Interviewer: What is the target, and what are we starting from?

Designer: It is a Fic family protein from Bacteria, and the stretch used may be only one domain of it. Fic proteins are best known for attaching AMP to other proteins. The binder is a 79-residue minibinder. Every structure and binding effect we discuss is computed, not measured, so whether any design really binds is unknown.

Interviewer: Then here are both chains, numbered from the first residue shown.
Target: MSQHVEYLTFSDNALRMAFPAPVMDYSEGTPQVDQLILNLEMELSRDDIQEKLGLSDRKNFRKNYLNPAIESGLIEYTIPDSPNHPNQKYRLTQSGKAYKNKLEK
Starting binder: SKEEAERLKERIAEIMKGFPPEFAETNSKIYELFKEDDSKNFVRMQLYAAQLRKGTGDKKLKRLLRSLSEALLEYFILQ

In silico complex, binder last:
């Protein structure tokens, strides 16, 4: 028989651990994402974005600024086929531009 | 158009009814933000949906959550 069911949020060995770590709490909004969006112009590398935000902690920048901006669909890679490309940059998507406009109003 | 936006609102509400009860806390956060009908809530809803997608191995639920994120994006763009 099938080794896993399609819905397998099964139980404790795999998936009462569906949220094994606490998720980020956005109840007060998304100020880090908002800051990134307001400061992203044209196309910038990861390091240029981090520098423009004045952030020295690379892990904090990726976890709380960059990755959420990507995950929410507001920014995109300029070279999507090669995520680790040395010339990779980021730009606002259509929704990112719209969101930025709403923030500036 | 208003007709497209209303259809998307119905689609979003229908998707959210399909979530299993063990995700009730995060699902409730998304639903409450959606009910406020404020475009500034777009990013928070997308991030909560992404948390649910990363927190499950269930392929059907992942597809449902991707459908939710796509519908939320379409609704946001229409605003």
């Amino acid at each position: 028989m099938s080794q896993h069911v399609e819905y397998l949020t099964f139980s404790d060995n795999a998936l009462r651990m569906a949220f094994p770590a606490p998720v980020m709490d956005y109840s007060e909004g998304t100020p880090q994402v908002d800051q990134l969006i307001l400061n992203l112009e044209m196309e910038l590398s990861r390091d240029d974005i981090q520098e423009k935000l004045g952030l020295s902690d690379r892990k904090n920048f990726r976890k709380n600024y960059l990755n959420p901006a990507i995950e929410s669909g507001l920014i995109e890679y300029t070279i999507p086929d090669s995520p680790n490309h040395p010339n990779q940059k980021y730009r606002l998507t259509q929704s990112g531009k719209a969101y930025k406009n709403k923030l500036e109003k | 158009s208003k007709e497209e936006a209303e259809r998307l609102k119905e689609r979003i509400a229908e998707i959210m009814k399909g979530f299993p009860p063990e995700f009730a806390e995060t699902n409730s956060k998304i639903y409450e933000l959606f009910k406020e009908d404020d475009s500034k809530n777009f990013v928070r809803m997308q991030l909560y949906a992404a948390q649910l997608r990363k927190g499950t191995g269930d392929k059907k639920l992942k597809r449902l959550l991707r459908s939710l994120s796509e519908a939320l994006l379409e609704y946001f763009i229409l605003q």
Where does the binder sit?

Designer: On a surface built from target helices and the loops between them. Binder helix 3 lies across the loop around Tyr26 and the helix carrying Glu71 and Ser72, while helix 4 faces Ser95, Ala98, Tyr99 and Lys102. The starting design is the first current lead.

Interviewer: Take L47H+Y48F+F76I, two mutations in helix 3 and one in helix 4. How do they alter the interaction?

Designer: The predicted interaction is greatly diminished, with no reliable bound arrangement. In the lead, Leu47 packs against target Tyr26, Pro68 and Ser72, Tyr48 hydrogen-bonds to the backbone of Tyr26 and Ser27, and Phe76 covers Ser95 to Lys102. Phenylalanine has no hydroxyl for that hydrogen bond, which may contribute, but the three mutations aren't separated.

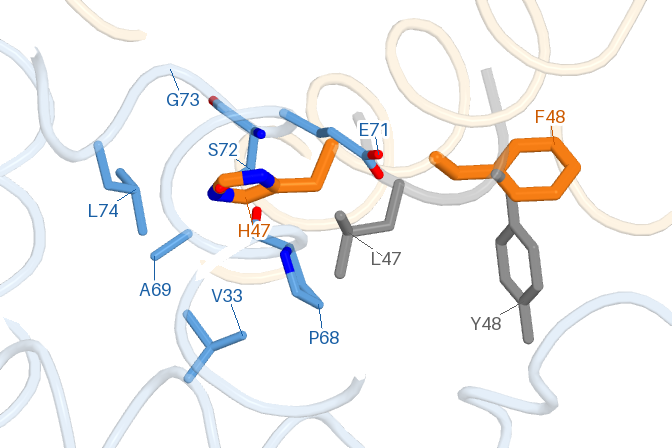
L47H and Y48F with the old side chains gray, the new ones orange and target residues including Pro68, Glu71 and Ser72 blue. The close-ups each come from a single predicted structure, whose polar contacts are dashed; the text counts only contacts that most of the models share.

Interviewer: On the same lead, F19Y+T26I changes a loop residue and one in helix 2. Has binding improved?

Designer: No, the prediction is that binding declines, though not drastically. Neither binder position holds a steady target contact before or after. The whole pose shifts, but the contacts don't explain the loss.

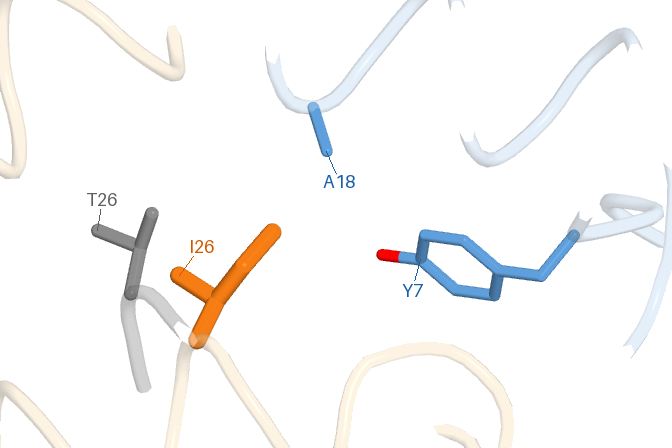
T26I near target residues Tyr7 and Ala18.

Interviewer: Next is V43T+R44K+Q51N, all in helix 3. Does it undermine what the lead does well?

Designer: Yes, severely, according to the prediction, which finds no dependable pose. Val43 had packed among target Thr30, Val33, Leu74 and Tyr99. Arg44 and Gln51 had hydrogen-bonded to the loop backbone, Arg44 at Tyr26 and Ser27, Gln51 at Met24. A likely factor is that threonine is more polar than valine in a largely greasy pocket, but the mutant can't isolate it.

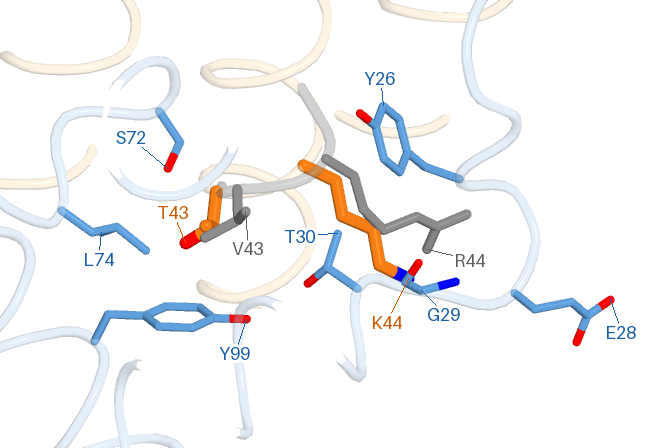
V43T and R44K with target residues including Tyr26, Thr30, Leu74 and Tyr99.

Interviewer: And K54V+D58F, at the end of helix 3 and in the loop after it. What happens to affinity?

Designer: Predicted affinity falls sharply, and the modelled placement can't be trusted. Lys54 forms a salt bridge with target Glu71, and Asp58 packs on Tyr7. Valine carries no charge, so it cannot keep that salt bridge, which is one plausible reason for the drop.

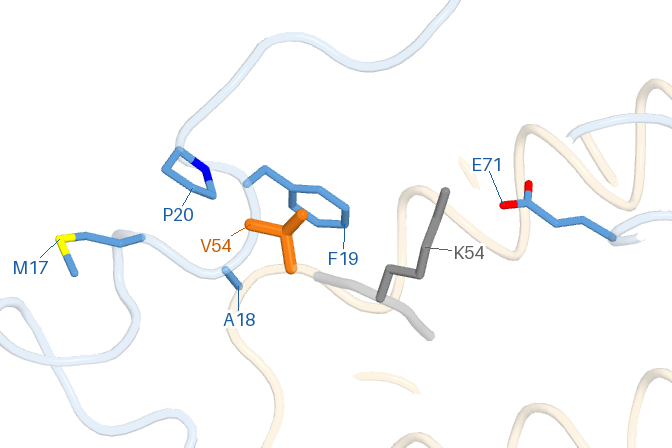
K54V with target residues including Met17, Phe19 and Glu71.

Interviewer: Y48Q+D58E revisits two of those positions. Against the current lead, how would it fare?

Designer: Likely far worse, by the prediction, again without a convincing pose. Glutamine is polar but lacks the ring that Tyr48 lays on target Tyr26. Asp58 becomes glutamate, so its negative charge stays, yet the mutant still fails to hold a predicted interface. Which mutation matters more is unresolved.

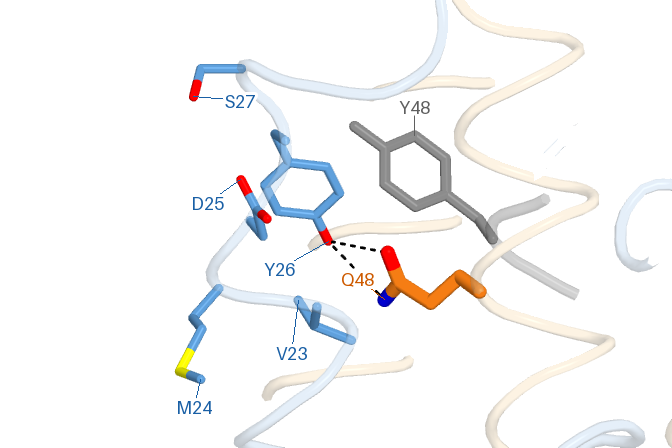
Y48Q beside target residues Val23, Met24, Asp25, Tyr26 and Ser27.

Interviewer: What does R44N+L52Y+K54F, all in helix 3, do to the interaction?

Designer: It is predicted to weaken it heavily, leaving no trustworthy arrangement. Arg44 reaches the Tyr26 loop and Lys54 pairs with Glu71, while Leu52 has no steady contact to lose. Asparagine is shorter than arginine and phenylalanine is uncharged, so both established contacts are probably compromised.

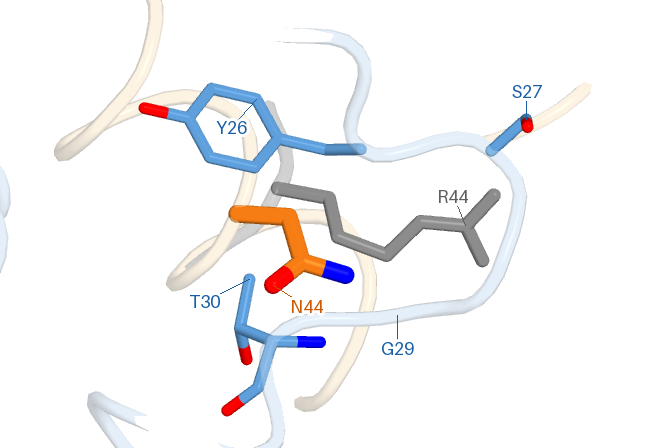
R44N with target residues Tyr26, Ser27, Gly29 and Thr30.

Interviewer: A50S+D58Y pairs a small change in helix 3 with a larger one in the loop. Has binding improved over the lead?

Designer: No, it is predicted to decline badly, and the pose is unreliable. Ala50 only grazes target Glu71, whereas Asp58 packs on Tyr7. Tyrosine removes the negative charge and adds bulk, which may not suit this spot, though the serine was changed alongside it.

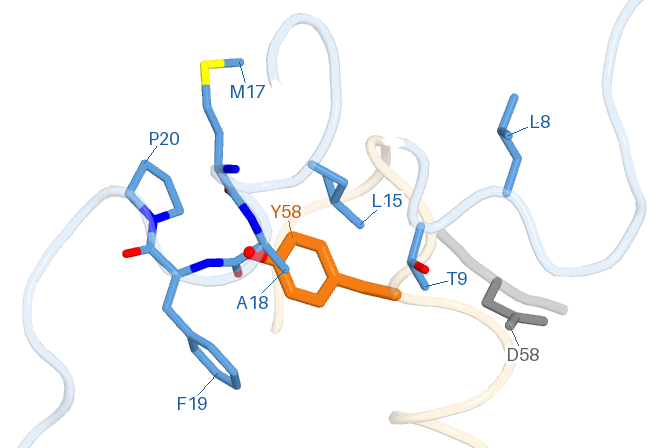
D58Y with target residues including Leu8, Leu15, Met17 and Pro20.

Interviewer: Now K9F+F19Y+G55S, in helix 1, the loop before helix 2, and helix 3. Does it undermine the lead?

Designer: No, it builds on it: binding is predicted to be better, so all three mutations carry forward in a new current lead. Residues 9 and 19 still make no steady target contact. Ser55 lightly touches target Ala18 to Ala21, where Gly55 had only brushed Phe19. The pose also shifts: Phe42 moves its packing from Leu74 to Tyr99, Leu47 gains Glu71 and Leu73 gains Ser95, while Ser39 loses Lys102 and Val43 loses Leu74. The gain belongs to the set, not to any one mutation.

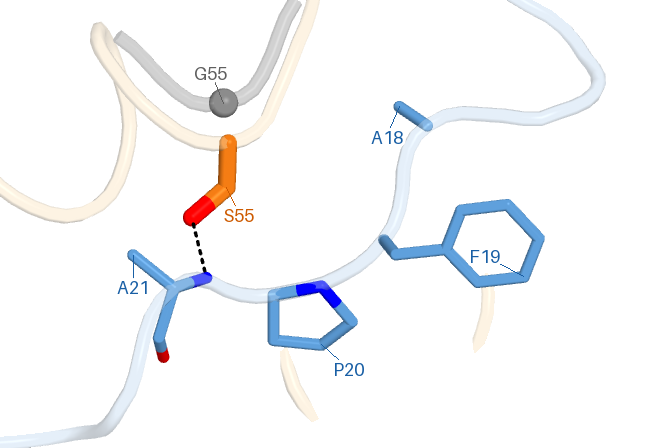
G55S near target residues Ala18, Phe19, Pro20 and Ala21.

Interviewer: On that new lead, Y19W+R53K+I77F touches the loop, helix 3 and helix 4. What happens to affinity?

Designer: It is predicted to fall a long way. Trp19 gains packing on target Phe10, while Lys53 loses the slight touch Arg53 had on Glu71. In helix 4, Ile77 packs on Ala98, Tyr99 and Lys102; Phe77 keeps the first two, gives up Lys102 and adds Ser95. Perhaps the larger ring fits less well there, but the contact changes look too modest to explain such a drop.

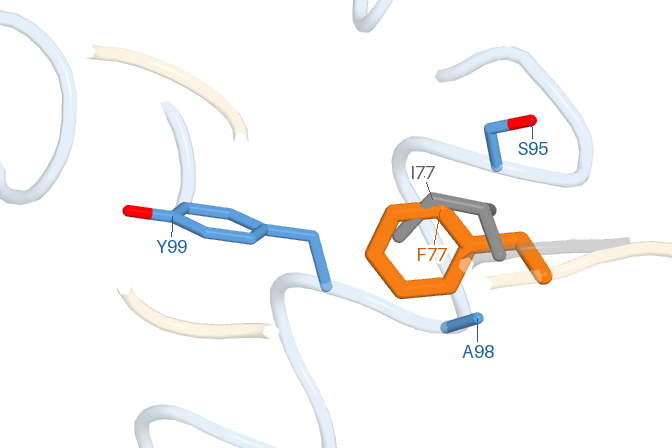
I77F with target residues Ser95, Ala98 and Tyr99.

Interviewer: Y19K+K54N+L78H is a mostly polar set on the same lead. How would it fare?

Designer: Likely worse than the lead, in the model's estimate. Lys19 gains a salt bridge with target Asp12, and His78 gains a hydrogen bond to Ser95 and packing on Gln94. Against that, Asn54 merely grazes Glu71, where Lys54 had a salt bridge. The loss of that charge pairing may outweigh the new polar contacts, although the pose also moves.

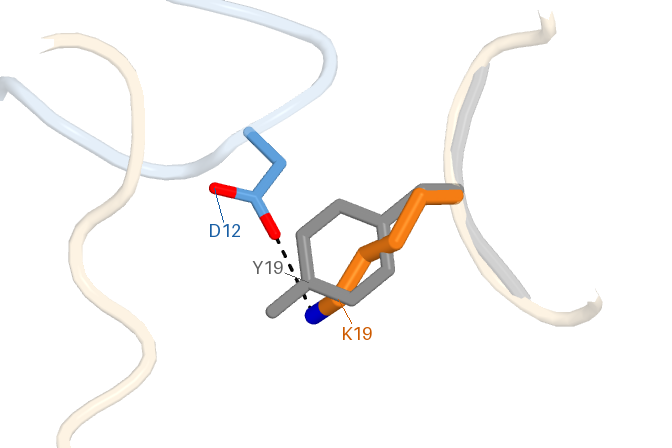
Y19K beside target residue Asp12.

Interviewer: F42R+Y48F puts two mutations in helix 3. How is the interaction altered?

Designer: It is strongly diminished in the prediction, which gives no secure pose. Phe42 packs on target Tyr99, and Tyr48 both packs on Tyr26 and hydrogen-bonds to the loop backbone. Arginine swaps an aromatic ring for a charge, and phenylalanine again lacks the hydroxyl. Either could hurt; the mutant doesn't say which.

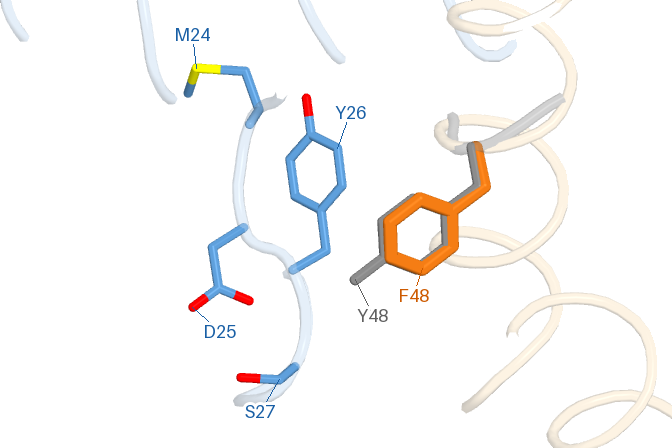
Y48F near target residues Met24, Asp25, Tyr26 and Ser27.

Interviewer: F23M+T26I sits wholly in helix 2, and T26I has appeared before. Has binding improved on the current lead?

Designer: Yes, predicted binding is better, and both mutations join the current lead. Met23 now packs on target Met17, where Phe23 had no steady contact; two flexible, greasy side chains plausibly suit each other. Ile26 still makes no steady contact. Phe76 loses a hydrogen bond from its own backbone to Lys102, evidently without spoiling the result. T26I sat in a weaker mutant earlier, so its surroundings, or its partner, seem to matter.

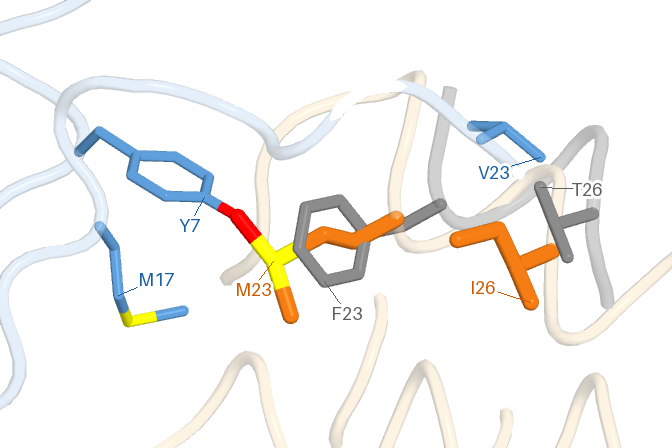
F23M and T26I with target residues Tyr7, Met17 and Val23.

Interviewer: With those in place, S55V+F76G changes helix 3 and helix 4. Does it undermine the lead?

Designer: Yes, and by a wide margin in the prediction. Yet residue 55 brushes target Met17 before and after, residue 76 still only grazes Lys102, and Phe42 even gains packing on Leu74. The pose shifts, but these contacts don't account for the size of the loss.

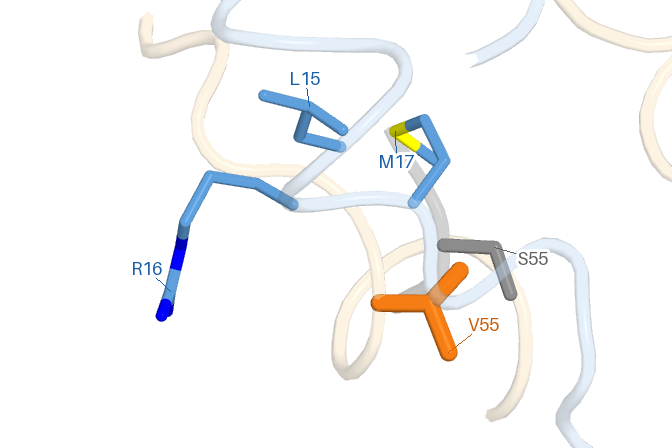
S55V near target residues Leu15, Arg16 and Met17.

Interviewer: E22L+I26L+I77D spans helix 2 and helix 4. What happens to affinity?

Designer: A large drop is predicted. Asp77 gains a hydrogen bond to target Ser95 but gives up Ile77's packing on Ala98, Tyr99 and Lys102. Leu22 trades Glu22's packing on Pro20 for a faint touch on Leu15, and Leu26 makes no steady contact. Elsewhere, Tyr19 loses Met17, Tyr48 its hydrogen bond to the Tyr26 backbone, and Leu73 its packing on Ser95. A charged aspartate is probably a poor stand-in for isoleucine's greasy packing, but the whole pose moves as well.

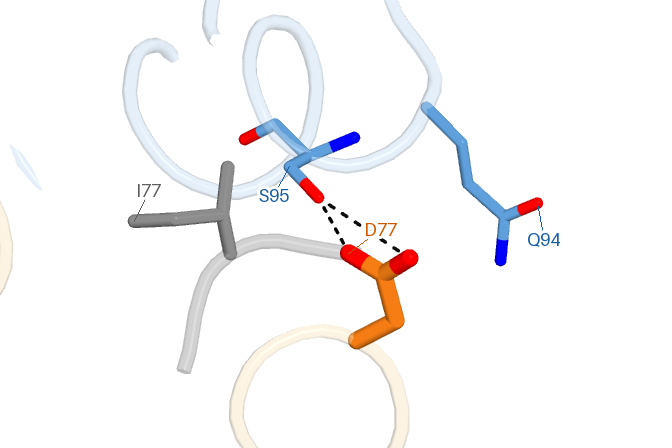
I77D with target residues Gln94 and Ser95.

Interviewer: P20G+N27L+L73F covers the loop, helix 2 and helix 4. How would it fare against the lead?

Designer: Likely on a par, so the current lead stays as it is. Gly20 loses the binder proline's packing on target Tyr7, and residue 27 has no steady contact either way. Phe73 keeps Ser95 and adds Ala98. Tyr19 loses Met17, and Arg44 loses its packing on Tyr26. Gains and losses may roughly cancel.

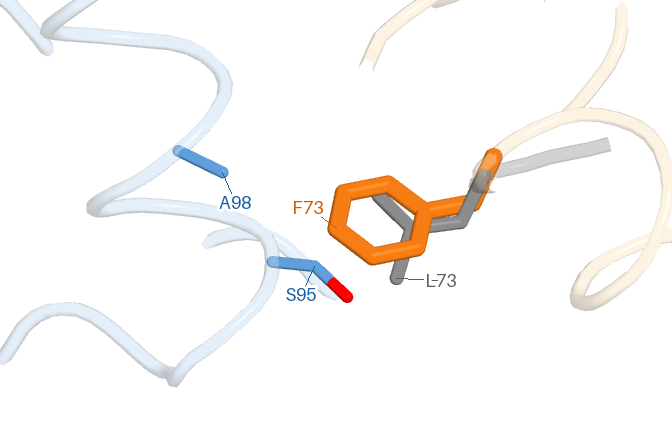
L73F with target residues Ser95 and Ala98.

Interviewer: R44K+R53S+L73I tries lysine at 44 again, with different partners. How does the interaction change?

Designer: It is predicted to be weaker, this time with a usable pose. Lys44 still packs on target Tyr26 and Gly29 but loses the hydrogen bond to the Tyr26 backbone and the packing on Ser27. Ser53 loses a slight touch on Glu71, and Ile73 barely reaches Ser95. Gln46 gains a hydrogen bond to the Ser72 backbone, and Ile77 gains Ser95. Lysine keeps the positive charge, so charge alone may not replace what arginine does here.

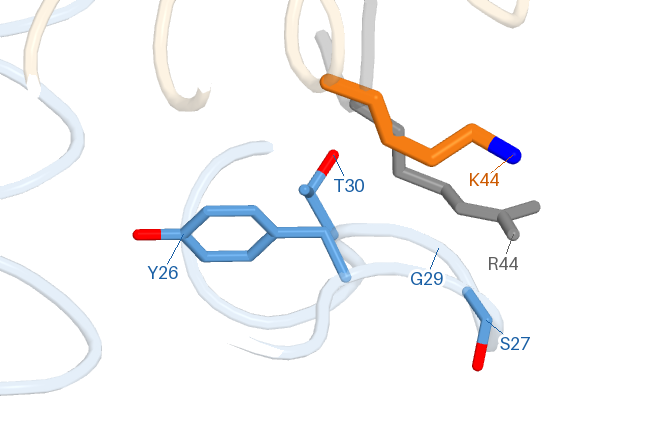
R44K beside target residues Tyr26, Ser27, Gly29 and Thr30.

Interviewer: V43L+L73V+Q79L swaps in greasy residues at all three positions. Has binding improved?

Designer: No, a decline is predicted. Leu43 keeps target Thr30, Val33 and Tyr99 and adds Leu74, so more packing at 43 doesn't rescue the mutant. Val73 is smaller than leucine and only skims Ser95, a possible weakness. Residue 79 has no steady contact. Tyr19 loses Met17, while Arg53 gains a hydrogen bond to the Glu71 backbone.

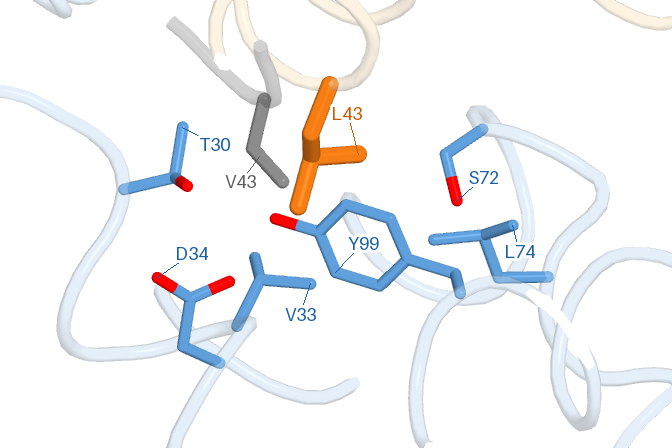
V43L with target residues including Thr30, Val33, Leu74 and Tyr99.

Interviewer: Finally, E22Y+V43Q+K54R, in helices 2 and 3. Does it undermine the lead?

Designer: Yes, profoundly, by the prediction, and no firm pose emerges. Glu22 had packed on target Pro20, Val43 on Thr30, Val33 and Tyr99, and Lys54 had paired with Glu71. Arginine preserves the positive charge, so the polar glutamine in a mostly greasy pocket is one suspect, though not a proven one.

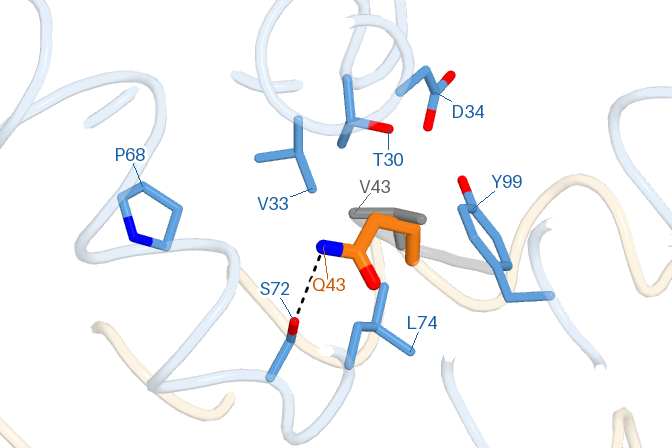
V43Q with target residues including Thr30, Val33, Leu74 and Tyr99.

Interviewer: So which design finishes best?

Designer: The one carrying K9F+F19Y+G55S and F23M+T26I, predicted to bind far better than the starting design, with a confident modelled interface.
Final binder: SKEEAERLFERIAEIMKGYPPEMAEINSKIYELFKEDDSKNFVRMQLYAAQLRKSTGDKKLKRLLRSLSEALLEYFILQ

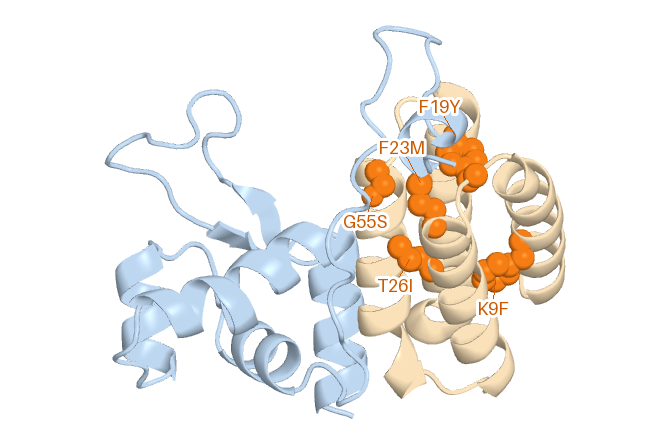
The whole final complex, target pale blue and binder pale orange, with the side chains that differ from the start as orange spheres.

Interviewer: What does this target want from a binder?

Designer: The predictions favor helix 3 as the core. Arg44 and Tyr48 grip the Tyr26 loop: 44 seems to want arginine, since lysine and asparagine appear only in weaker mutants, and 48 seems to want a ring with a hydroxyl, since phenylalanine and glutamine fare no better. Val43 favors a compact, greasy side chain against Thr30, Val33 and Tyr99; threonine, glutamine and leucine all sit in losing sets. Leu47 offers greasy packing, and Gln51 reaches the loop backbone. Lys54 supplies a positive charge for Glu71, though the one arginine mutant also fails.

Interviewer: And beyond helix 3?

Designer: In helix 4, Ile77 packs on Ala98 and Tyr99, and neither phenylalanine nor aspartate appears in a successful mutant. Leu73 seems to tolerate phenylalanine, while isoleucine and valine accompany declines. Met23 gives helix 2 a greasy contact with Met17. In the loop after helix 3, every replacement of Asp58 coincides with a collapse, so it is best left alone.

Interviewer: What should a designer avoid?

Designer: Trading Lys54's charge away, putting polar groups into the greasy pockets, and assuming an extra contact means better predicted binding. Every mutant here combines several mutations, so these are leanings about positions, not verdicts on single changes.